Q: Which surface does this 75-residue minibinder cover on its target, the probable prefoldin subunit 6 from Spirurina?

A: It covers a pair of strands, the loop between them and parts of the neighbouring helices. Every structure and binding outcome discussed here is a computed prediction, not a measurement.

Q: Here is the target: MIMNNFVDRERNMVNRQQLEGQLTENNLVKTELDLLDDDATVYKLIGPVLVKQDLTEARQNVDKRIDYINTEIKRLEETMADAVKKQEEQKELLIKMQNSMKEMMSSTHK

And here is the starting binder: GKPKYYALYFDERGENLPLAPYTDEEHELLMRLTRRVLRVVKASGGRMIPEVIAAKRAFNEAFRRVAARVAAERQ

Backbone model:
Amino acid sequence: MIMNNFVDRERNMVNRQQLEGQLTENNLVKTELDLLDDDATVYKLIGPVLVKQDLTEARQNVDKRIDYINTEIKRLEETMADAVKKQEEQKELLIKMQNSMKEMMSSTHK
Amino acid sequence: GKPKYYALYFDERGENLPLAPYTDEEHELLMRLTRRVLRVVKASGGRMIPEVIAAKRAFNEAFRRVAARVAAERQ
Repeated sequence: MIMNNFVDRERNMVNRQQLEGQLTENNLVKTELDLLDDDATVYKLIGPVLVKQDLTEARQNVDKRIDYINTEIKRLEETMADAVKKQEEQKELLIKMQNSMKEMMSSTHK
Repeated sequence: GKPKYYALYFDERGENLPLAPYTDEEHELLMRLTRRVLRVVKASGGRMIPEVIAAKRAFNEAFRRVAARVAAERQ
């Protein structure tokens, strides 16, 4: 109902802020990777182990991560926009129903 | 000495820590613990026995300490 829509909107806003924080962190990582000398050694954490990562692949992986986060932010923005639209439609329907009942009650009691 | 190694990491939910430079000593520790995890997991056939659990815990504890030290230095 309307209360559930407010809770969903607050949850979506928090999720968006978390994704934007991740985007900022990944952009910082991209900047640091771009500044590394060619002989720098980069490792990737996979579970409880470190695996050597080719620097070119590391840069590509961060770029893919950034693209993924941007896509998820866009999907979340679309979900939030759809929820607002449906809430307005429900509001308009409720107003029409209230007006119809008001007219019916006025006609009955005249 | 100056840090020569960097860690880039992601979990399955996409949460990551920033690229973290760390020391030769920290690298040697983390790689020793990595080799232990791989050895014990292979020997156990992927079974979750106490030795596997201990190896993974030891790595995670060491990695957390390195990450905390790096984070403190970046401030």

How do they fit together?

A: The binder's first strand pairs with the target's through backbone hydrogen bonds to T41, Y43 and L45. Its second strand lies against target V29, E32 and L33, and its helices surround target P48, V49 and L50.

Q: I need a binder at least as good as the starting design. Does A7→L clear that bar?

A: Yes, it is predicted to surpass it. In the binder's first strand, A7 only grazes target Y43, while leucine also reaches toward L50. Both contacts are light, but a larger hydrophobic side chain may seat the strand better, and binder Y6, F10 and E15 gain contacts with target A40, K44 and Q22, respectively. This mutant becomes the working design.

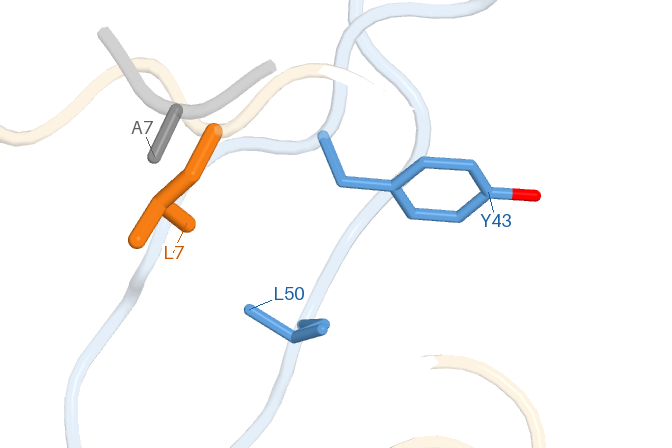
A7→L beside target Y43 and L50, with the old side chain gray, the new one orange and target residues blue. Throughout, dashed lines are the polar contacts of just the one model drawn; the text follows the consensus of the predictions, so the two can differ.

Q: Would a mutant with Y5→F and E15→P be preferred over the working design?

A: No, the working design is predicted to bind better and stays. In the first strand, F5 keeps the tyrosine's contact with target Y43 and adds T41. In the loop, E15 hydrogen-bonds to target Q22, whereas proline only brushes E25, N26 and R65. The salt bridge from binder K2 to target D37 also goes. Proline may constrain the loop awkwardly, though the two mutations cannot be separated.

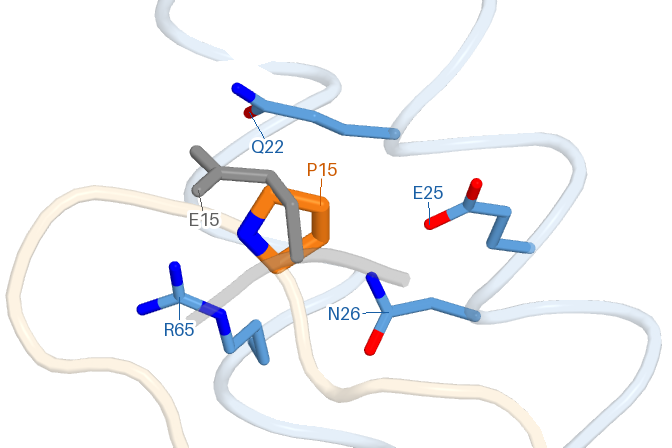
E15→P with target Q22, E25, N26 and R65.

Q: Would you keep or drop P18→K with L19→M?

A: Keep it; predicted binding improves greatly. Both sit in the binder's second strand. P18 hardly meets target V29, while lysine forms a salt bridge with E25. M19 gives up the leucine's backbone hydrogen bond to target E32, but still lies against E32, L33 and L36 and adds V29. Charge pairing and a flexible hydrophobic side chain may both help, and the working design takes both.

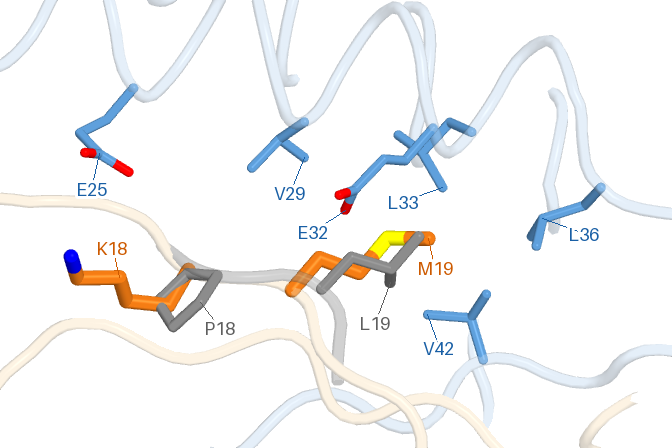
P18→K and L19→M with target E25, V29, E32, L33, L36 and V42.

Q: Should L8→E with F59→V be considered a gain-of-binding mutant?

A: No, it loses binding in the prediction and is set aside. In the first strand, glutamate loses the leucine's contacts with target V42 and K44 and its backbone bond to L45. In the second helix, F59 spans target L45, P48, V49 and L50, but valine reaches only P48. Either loss of hydrophobic contact could be responsible.

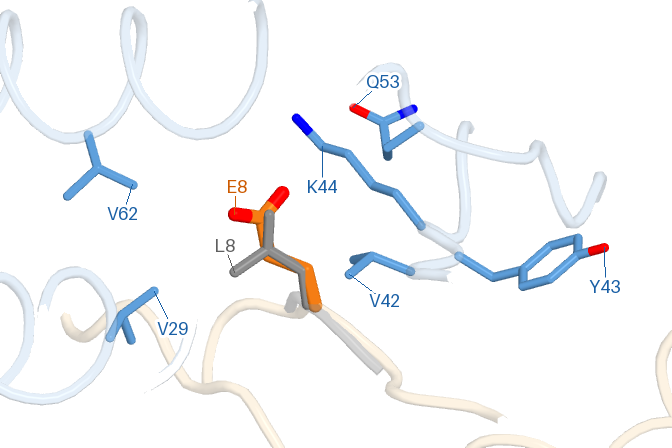
L8→E with target V29, V42, Y43, K44, Q53 and V62.

Q: Up, down or flat: how does Y22→L affect binding?

A: Flat, by the prediction. The tyrosine, in a binder loop, only skims target Y43 and L50, and leucine makes no lasting target contact, so there seems little to lose. The working design keeps Y22.

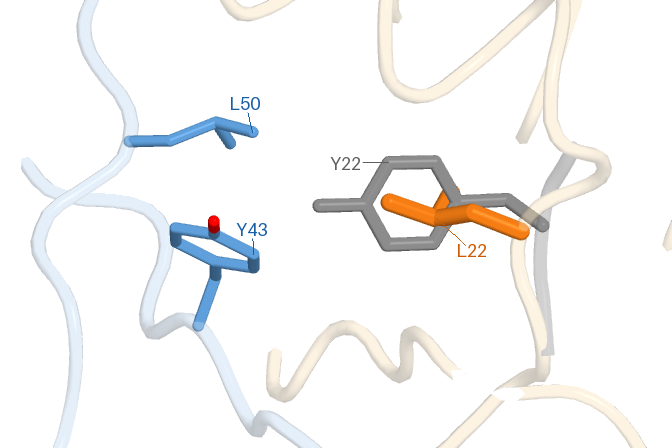
Y22→L near target Y43 and L50.

Q: True or false: E15→H would cost the binder some binding.

A: False; predicted binding is retained. Histidine keeps this loop position's backbone hydrogen bond to target R65, which needs no particular side chain. It adds a contact with Q22 to no clear benefit, so E15 stays.

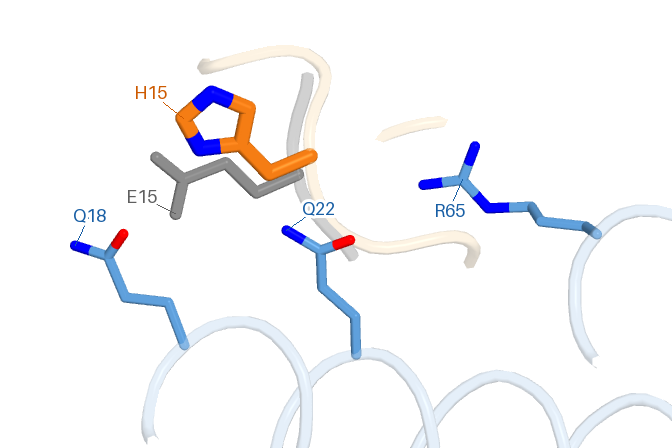
E15→H with target Q18, Q22 and R65.

Q: Does F59→Y at least match the working design?

A: No, it is predicted to fall short. Tyrosine still meets target L45, P48 and V49, but loses L50, as does binder L7. The only addition is a hydroxyl, which suggests that a polar group fits poorly in this hydrophobic cluster. F59 stays.

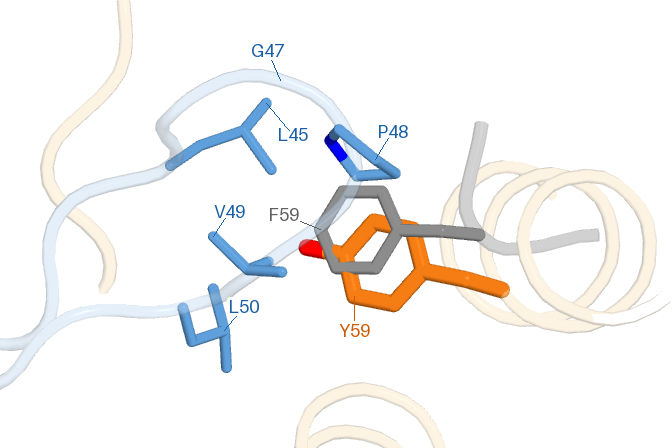
F59→Y with target L45, G47, P48, V49 and L50.

Q: Would Y5→L be preferred for engaging the target?

A: No; neither version is predicted to bind better. Leucine rests against target Y43 as the tyrosine does, so this strand position apparently needs no aromatic ring. A new salt bridge from binder K4 to target D39 brings no evident gain, and Y5 remains.

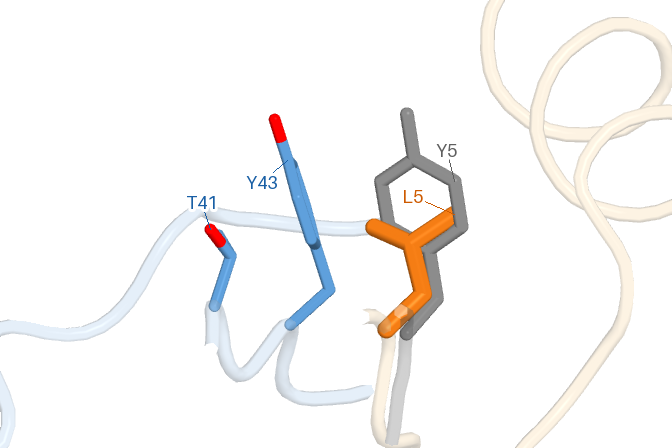
Y5→L with target T41 and Y43.

Q: Keep or drop M19→N with L38→I?

A: Drop it; predicted binding suffers badly. Asparagine keeps target V29 and hydrogen-bonds to E32, but leaves L33 and L36 uncovered. In the first helix, isoleucine only grazes target V49, where leucine sits snugly. The hydrogen bond apparently cannot repay the lost hydrophobic contact, though each mutation's share is unknown.

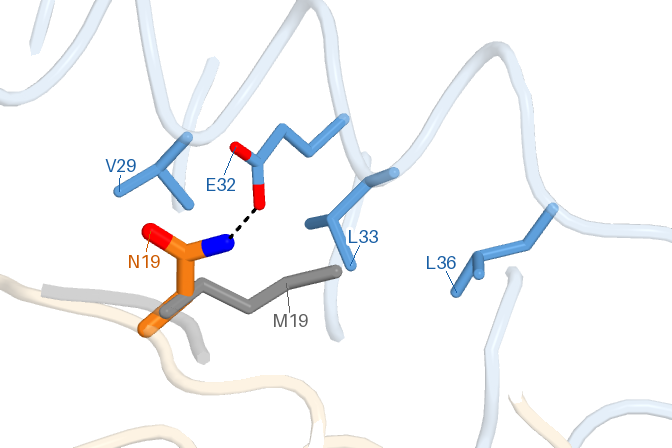
M19→N with target V29, E32, L33 and L36.

Q: Is K2→P with E15→Q a gain-of-binding mutant?

A: No, its predicted effect is neutral. Near the binder's N-terminus, proline gives up the lysine's salt bridge with target D37, while Q15 preserves the backbone bond to R65. That bridge seems dispensable, perhaps because water competes for it. The working design is unchanged.

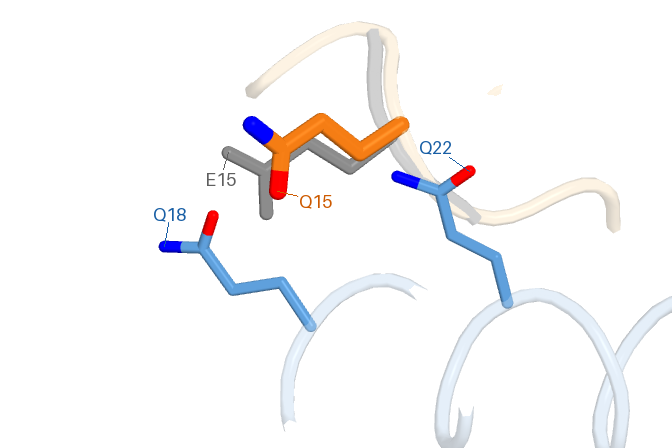
E15→Q with target Q18 and Q22.

Q: Up, down or flat for V37→R with F59→M?

A: The prediction is flat, so neither is adopted. In the first helix, arginine keeps the valine's contact with target V49 and adds P48, plausibly through its long hydrocarbon stem. M59 holds target P48 and V49 but loses L45 and L50. Methionine may be an adequate nonpolar substitute, or arginine may offset a loss.

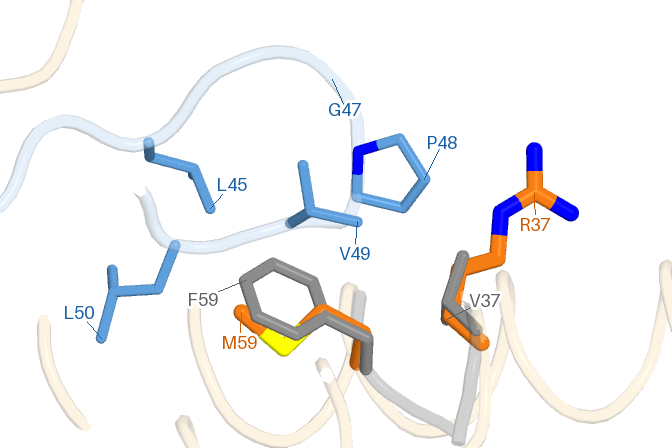
V37→R and F59→M with target L45, G47, P48, V49 and L50.

Q: True or false: K4→T with F59→K would cost some binding.

A: True; the predicted loss is large, and the mutant is discarded. T4, in the opening loop, keeps the lysine's backbone bond with target T41. K59 trades all of the phenylalanine's hydrophobic contacts for a hydrogen bond to the backbone of target P48, and binder T34 loses its hold on target V49 and L50. A charge in this cluster is the likelier cause, although it is not tested alone.

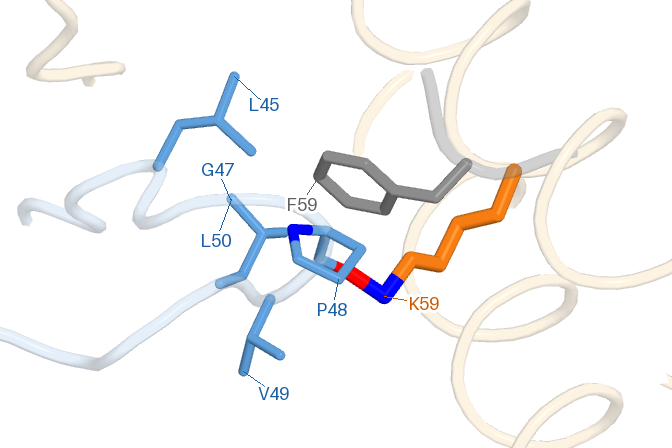
F59→K with target L45, G47, P48, V49 and L50.

Q: Does L30→K with F59→M hold up against the working design?

A: No, it is predicted to fall far short and is dropped. No reliable binding arrangement emerges, so the new contacts are unknown. Beforehand, L30 in the first helix and F59 both touch target L50. Since M59 is tolerated alongside R37, suspicion falls on the lysine, or on weakening both contacts with L50 at once.

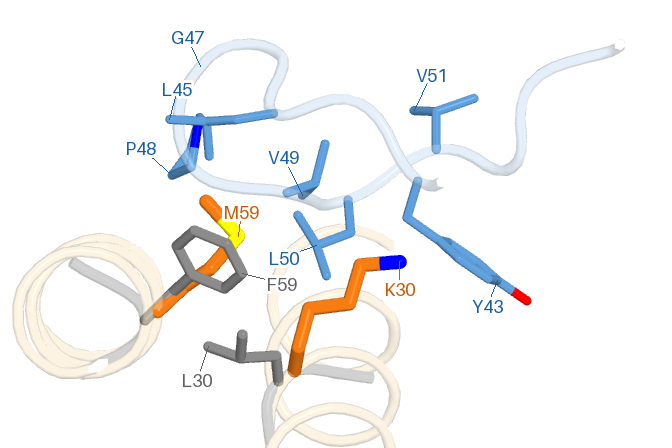
L30→K and F59→M laid onto the earlier design's pose, with target Y43, L45, G47, P48, V49, L50 and V51.

Q: Would L17→Y with Y22→L be preferred over the working design?

A: Yes, it is predicted to bind better. In the second strand, L17 touches only target V29. Tyrosine keeps that, reaches N61, V62 and R65 on another helix, and gains a backbone hydrogen bond to N26. L22 again has no lasting contact and is neutral alone, so the larger ring at 17 probably supplies the gain. Both mutations enter the working design.

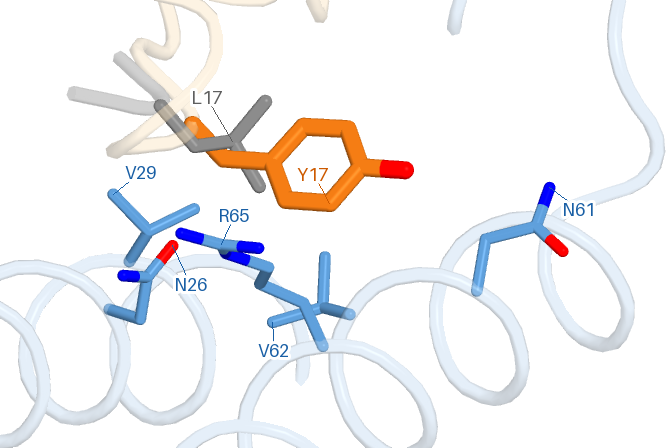
L17→Y with target N26, V29, N61, V62 and R65.

Q: Would you keep or drop Y17→L with M19→L?

A: Drop it; predicted binding suffers. L17 retains only target V62, and L19 keeps E32 and L33 but loses L36. The salt bridge from binder R74 to target E32 also disappears. Both side chains remain hydrophobic, so reach and shape appear to matter here too.

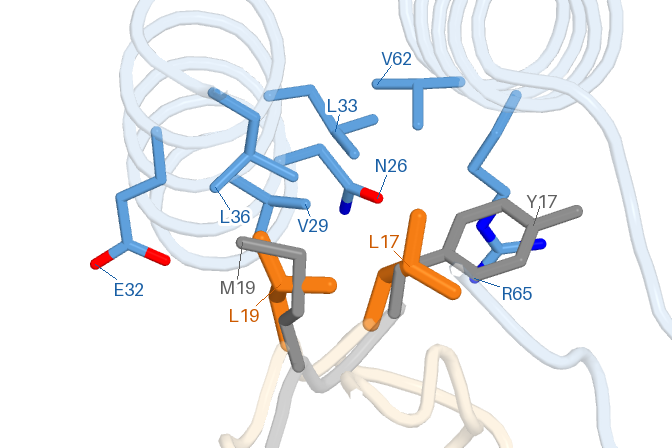
Y17→L and M19→L with target N26, V29, E32, L33, L36, V62 and R65.

Q: Should K56→A with N60→R count as gaining binding?

A: No, predicted binding is about the same. In the second helix, alanine touches target P48 as the lysine does, suggesting that the charge and length are unnecessary. N60 only brushes P48, and arginine finds no stable partner. Neither is carried forward.

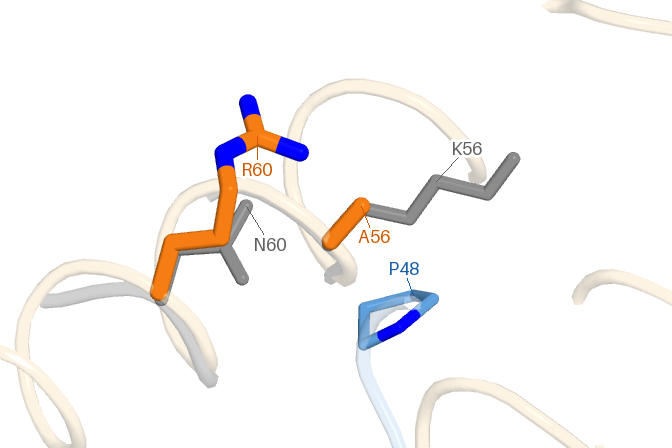
K56→A and N60→R near target P48.

Q: Which design comes out best overall?

A: The one carrying A7→L, L17→Y, P18→K, L19→M and Y22→L. It is predicted to bind far better than the start, with a confidently modelled interface.

Its sequence is: GKPKYYLLYFDERGENYKMAPLTDEEHELLMRLTRRVLRVVKASGGRMIPEVIAAKRAFNEAFRRVAARVAAERQ

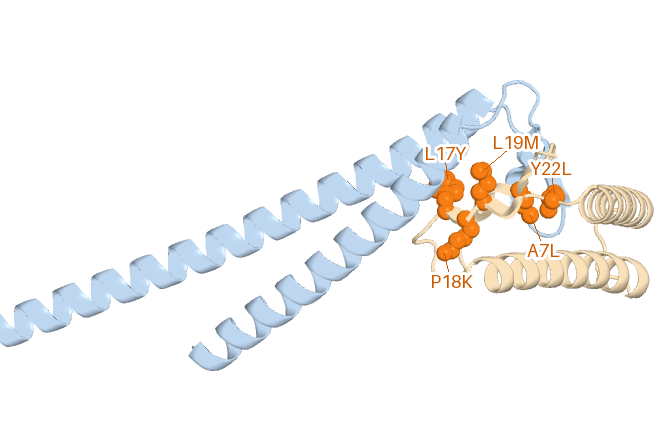
The final complex, with the target pale blue, the binder pale orange and side chains that differ from the start as orange spheres.

Q: What does this target want from a binder?

A: The predictions favor a first strand paired with the target's backbone at T41 and Y43, with leucine at binder position 7 reaching toward target L50. On the second strand, they favor tyrosine at 17 to span the target's helices, and lysine at 18 facing target E25 together with methionine at 19 over L33 and L36. Around target L45, P48, V49 and L50, they favor a nonpolar cover from binder F59, L30 and L38. Binder positions 2, 5, 15, 22, 56 and 60 tolerate at least some substitutions.

They disfavor a hydroxyl at binder position 59. From paired mutations, and so less certainly, they also argue against charges at 8, 30 or 59, valine at 59, asparagine at 19 and proline at 15. Across these mutants, a new hydrogen bond does not make up for uncovering the target's hydrophobic patches.